Scientist: This site mixes exposed strand edges, hydrophobic patches and charges of both signs. How can one minibinder satisfy them all? The target is [ribosomal protein bS18]-alanine N-acetyltransferase from Peptoniphilaceae.

Target sequence: MDNLSTREACTDDLEDIMRIEEESFTAPWSYDSWKRELENPLTYYEVLLYHDVIIGYVGAWLLGDQAHIGNVAIDGDFRGNGYGRYMMNHYLFAVYEKNIRAATLEVREDNVAAIALYESLGFELEGVRKNYYAHIKRDGLIYWKRW

Starting binder: RKVREYDENNPEQRKRMDRAVEKVLSTIKNWRLEELDGMGEKLEEAADEEDVPIRELFPRVMEVVAEKLGLDFEPFAERQGENAI

Colleague: All structures and outcomes here are model predictions, untested by experiment. Each mutant is compared with the parent sequence, the best binder so far.

Scientist: What does E74D do?

Colleague: It is expected to hurt. In binder helix 4, E74 lies against target W29 and forms a salt bridge with target R36. Aspartate keeps the charge but loses the bridge and most of the packing, probably because it is shorter.

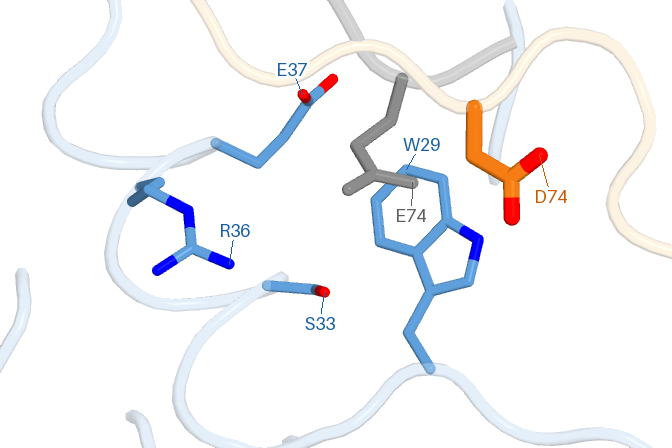
E74D near target W29 and R36, with the old side chain gray, the new one orange and target residues blue. In every panel, a dashed line is a polar contact in that particular model; a bond that most other predictions lack is treated as absent in the text.

Scientist: And L36M/L71K/E74W?

Colleague: This mutant is predicted to bind far worse. The original leucines cover a hydrophobic patch at target P41, L42 and L63. Lysine may suit it poorly, and tryptophan cannot replace E74's salt bridge, but no reliable arrangement emerges to check either idea.

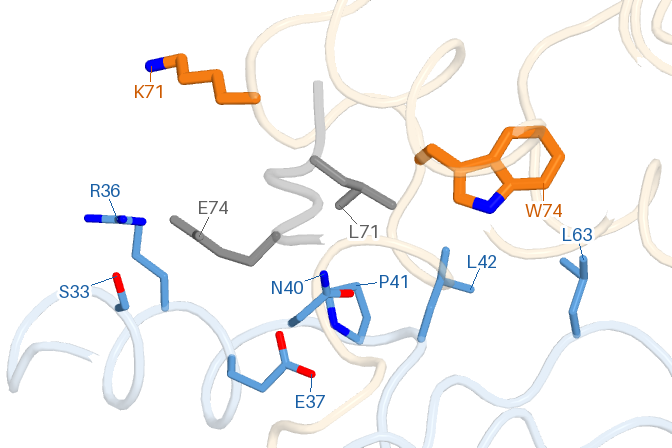
E74W and L71K, overlaid on the parent's pose, near target R36, P41 and L42.

Scientist: What about R1W?

Colleague: Predicted binding is worse. At the binder's N-terminus, tryptophan still rests against target E126 and R146, but the salt bridge to E126 disappears. That attraction seems to outweigh any repulsion from R146.

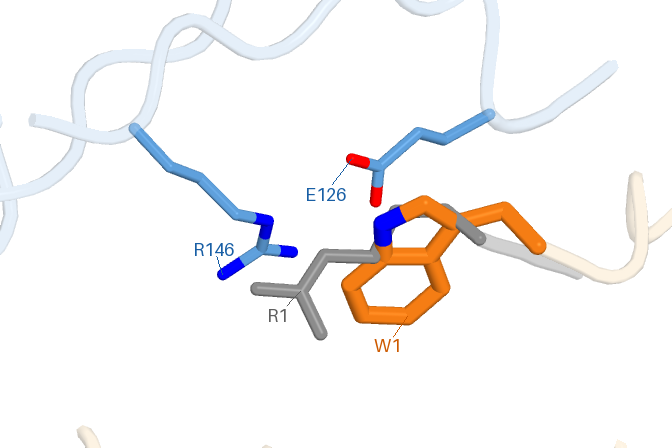
R1W beside target E126 and R146.

Scientist: How does R55H fare?

Colleague: It is predicted to bind worse. From binder helix 3, arginine pairs with target E106 and hydrogen-bonds to the backbone of target I69 and T104. Histidine, shorter and mostly neutral, sits by target G127, R129 and I142 instead. Binder R4 also loses its backbone pairing with the target.

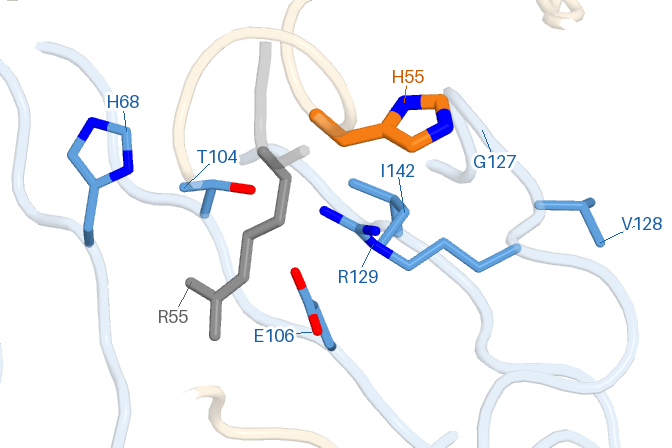
R55H among target T104, E106, R129 and I142.

Scientist: What happens with E5V/Q80R/N83T?

Colleague: It is predicted to bind far better and becomes the parent sequence. In the binder's strand, V5 keeps the contacts with target V128 and K130. In its tail, R80 leaves target T26 for Y132 and Y133, whose rings suit a long cationic side chain. T83 trades a hydrogen bond to target E106's backbone for one to Y118, and nestles against V72 and A114. No single edit can take the credit.

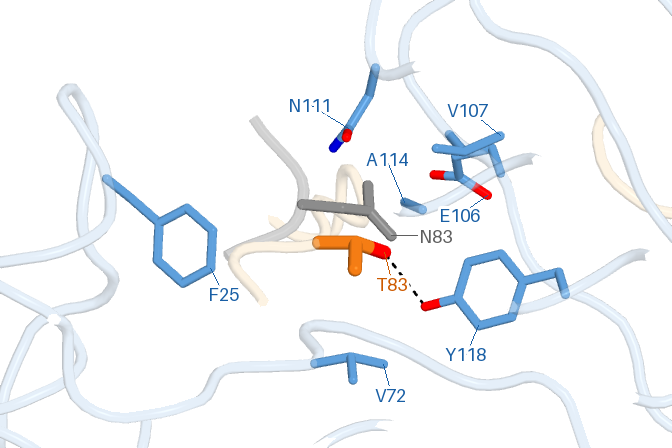
N83T among target V72, E106, A114 and Y118.

Scientist: And L43K?

Colleague: That edit is expected to hurt badly. L43, in binder helix 2, only grazes target L63, Q66 and H68, and the mutant cannot be placed reliably. Contacts explain little here; perhaps the charge disturbs the binder's own packing.

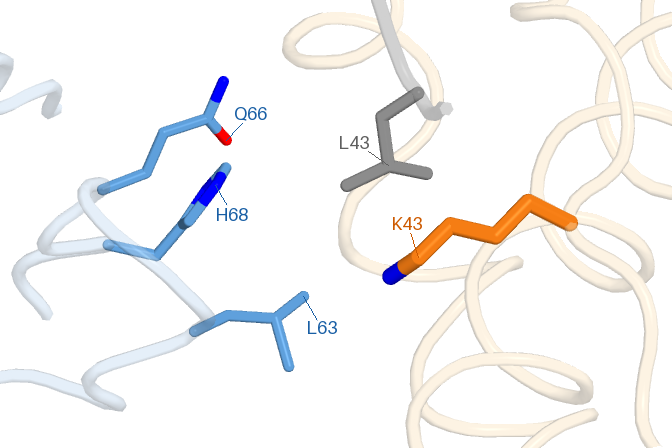
L43K, overlaid on the parent's pose, near target L63, Q66 and H68.

Scientist: What about R79M/R80M/I85Q?

Colleague: Predicted binding is far worse. Binder position 79 loses its salt bridge to target E37, and position 80 leaves the target tyrosines for G70. Polar Q85 keeps touching target I74 but gives up nonpolar A114 and L117. Any of these losses could contribute.

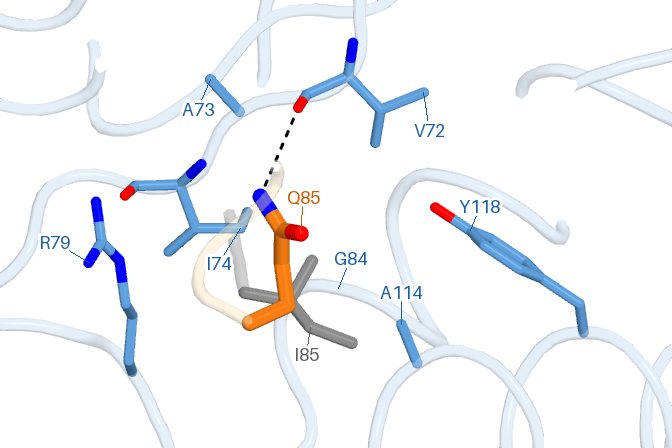
I85Q near target I74 and A114.

Scientist: How does P53V/R79I/I85V compare?

Colleague: It is predicted to bind far worse, with no dependable structure for the complex. The edits replace a loop proline touching target I142, remove the charge facing target E37, and shorten the binder's hydrophobic tip. Their effects cannot be separated.

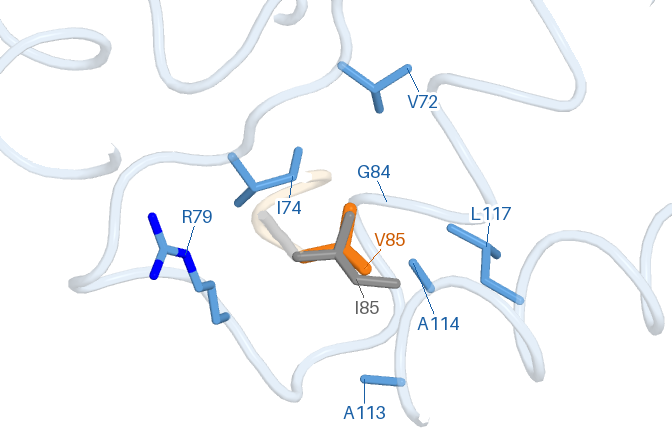
I85V near target I74, A114 and L117.

Scientist: What does D7Y do?

Colleague: Predicted binding is essentially unchanged, so the parent sequence stays. Either loop residue leans on target K130. Binder E8 gains a salt bridge to target R129 while other packing is lost, so the changes may cancel.

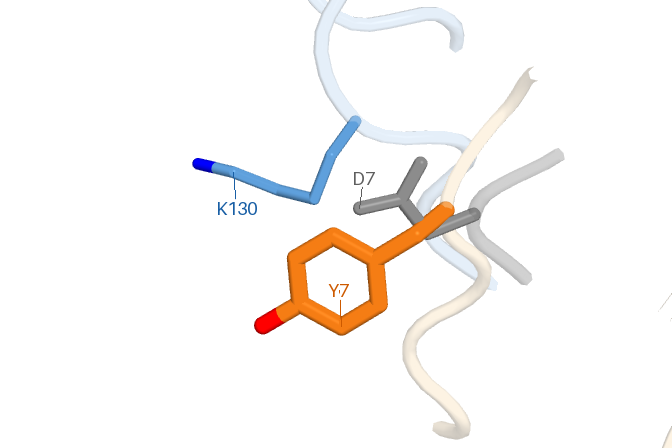
D7Y beside target K130.

Scientist: And P59Y?

Colleague: It is expected to help, and is carried forward. Proline only brushes target R129, and tyrosine only brushes target E106, so direct contact hardly explains it. Replacing proline may steady binder helix 3. Elsewhere, binder E44 regains a salt bridge with target R146, and binder R55 adds packing against E106.

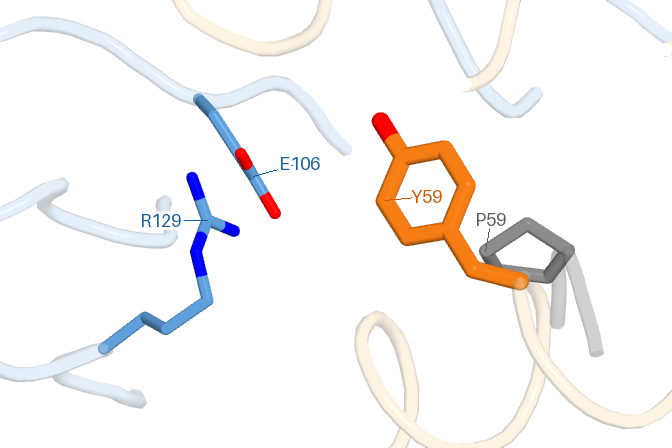
P59Y near target E106 and R129.

Scientist: What happens with L36N/R55Y/L71H?

Colleague: These edits are expected to hurt greatly. Polar N36 abandons target L42 and L63, while H71 loses target L42 and W61. Y55 finds other contacts, including target W144, but lacks arginine's salt bridge and its bonds to target I69 and T104. Both hydrophobic coverage and charge pairing appear to suffer.

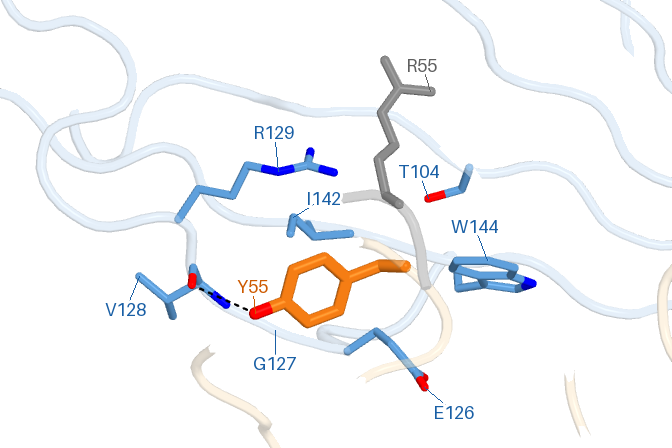
R55Y among target T104, R129, I142 and W144.

Scientist: What about K2W/R4N/R79M?

Colleague: This mutant is predicted to bind far worse. Binder position 2 remains marginal, and N4 preserves the backbone pairing. In the current parent sequence, binder R79 bridges to target E21, hydrogen-bonds to A27 and N71, and lies against F25 and W29. Methionine loses all of that, making it the likeliest cause, though it is not isolated.

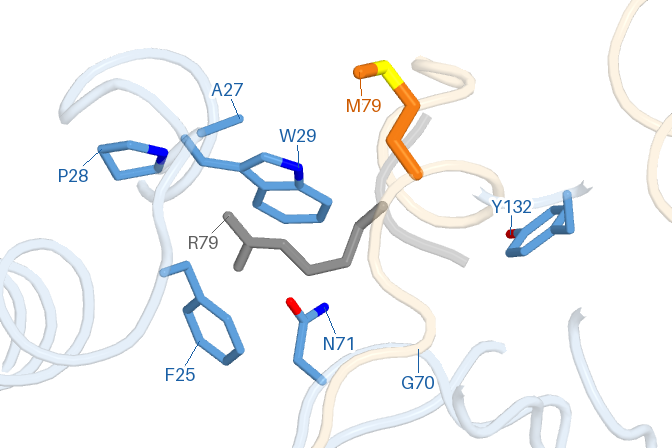
R79M near target F25, W29 and N71.

Scientist: How does P11E/E82Q/T83N fare?

Colleague: It is predicted to bind better and becomes the parent sequence. Binder position 11 has no lasting target contact, and Q82 stays against target F25 while shedding a negative charge. Restored N83 hydrogen-bonds to both target Y118 and the backbone of E106, and binder I85 gains packing on target A73 and Y118. The tail may fit better, but improvements accompany both swaps at 83, so neither residue is clearly superior.

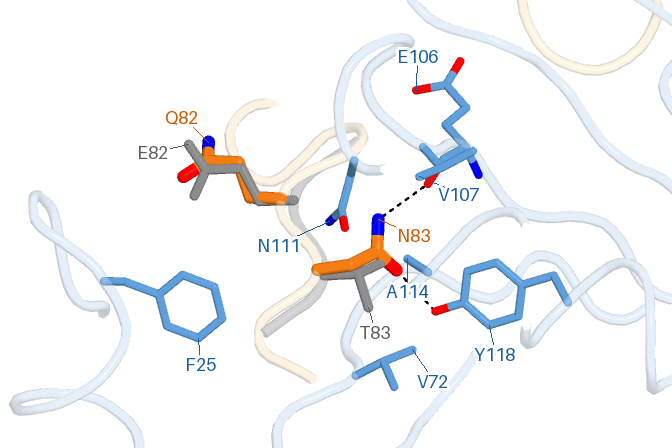
T83N and E82Q near target F25, E106 and Y118.

Scientist: And Y6W/L33I/R79M?

Colleague: Predicted binding is worse. W6 retains the backbone bonds to target V128 and K130, and I33 still covers target P41 and L42. M79 exchanges arginine's network with target E21, F25, W29 and N71 for contact with Y132, again suggesting that this arginine matters.

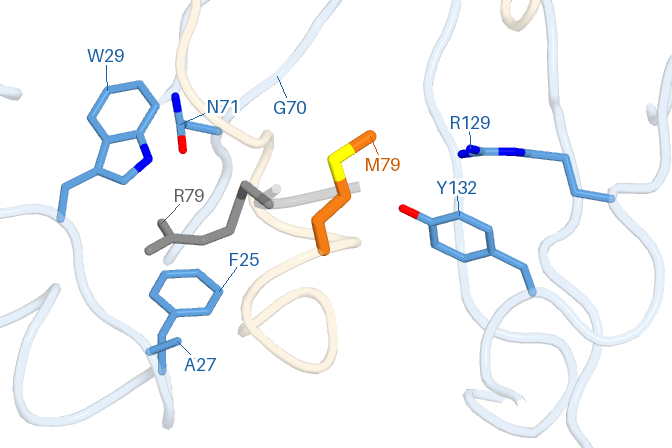
R79M among target F25, W29, N71 and Y132.

Scientist: What does R1K/R4K/R80P do?

Colleague: It is expected to hurt. K1 keeps the charge yet loses steady contact with the target, while K4 preserves the backbone pairing. P80 rests against target Y132 and Y133 but cannot reproduce R80's current salt bridge to target E106. Losses at either end could be responsible.

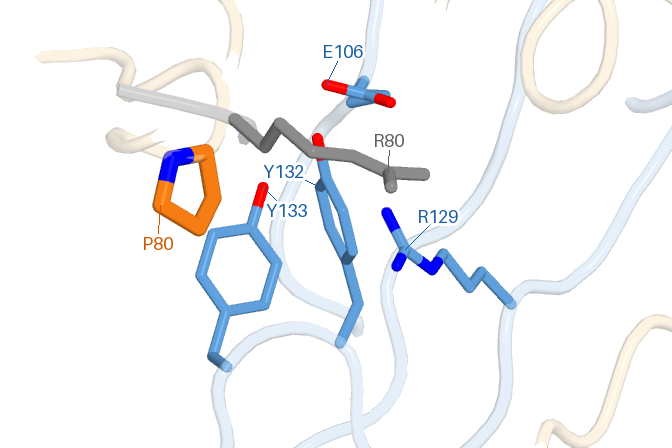
R80P near target E106, Y132 and Y133.

Scientist: What about R55H/R79N/R80L?

Colleague: It is predicted to bind far worse. H55 loses the hydrogen bonds to the target backbone, N79 keeps only target W29, and L80 merely skims the surface. The salt bridges to target E21 and E106 vanish, consistent with a need for long, positive side chains here.

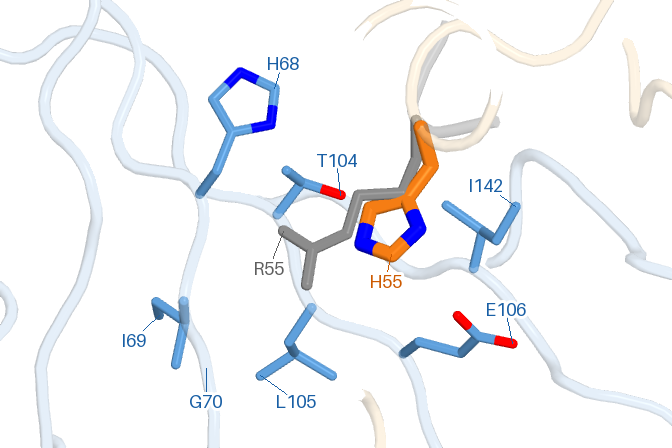
R55H among target I69, T104, E106 and I142.

Scientist: Which design is best overall?

Colleague: The one carrying E5V/P11E/P59Y/Q80R/E82Q, with position 83 back to asparagine. It is predicted to bind far better than the start, with a confidently modelled interface.

Final binder: RKVRVYDENNEEQRKRMDRAVEKVLSTIKNWRLEELDGMGEKLEEAADEEDVPIRELFYRVMEVVAEKLGLDFEPFAERRGQNAI

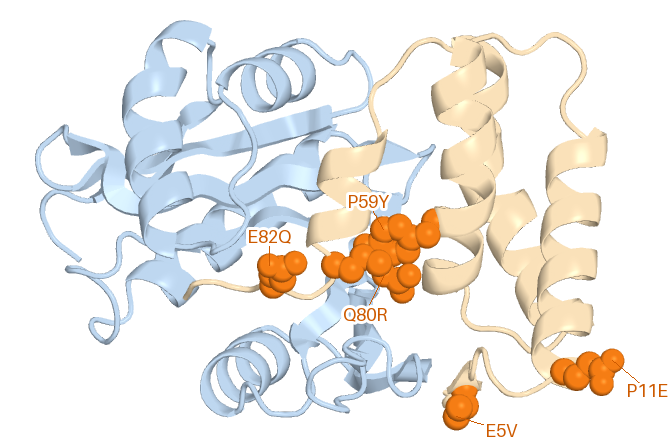
The final complex, with the target pale blue, the binder pale orange and side chains differing from the start as orange spheres.

Scientist: So what does this target want from a binder?

Colleague: The predictions favor arginines at binder positions 55, 79 and 80, reaching the target's backbone, acidic E21 and E106, and aromatic rings. Only 55 is isolated by a single edit. They also favor arginine at binder position 1, facing target E126, glutamate over aspartate at 74, and tyrosine over proline at 59.

Binder positions 4 and 6 pair with the target's strand edge through their backbones, and keep those bonds with other side chains. Leucines at binder positions 36 and 71 appear to suit the patch around target L42, while a small hydrogen-bonding residue at 83 and a hydrophobic one at 85 seat the tail near target Y118. The predictions argue against shortening or neutralizing the contact arginines, making the hydrophobic contacts polar, or placing lysine at binder position 43.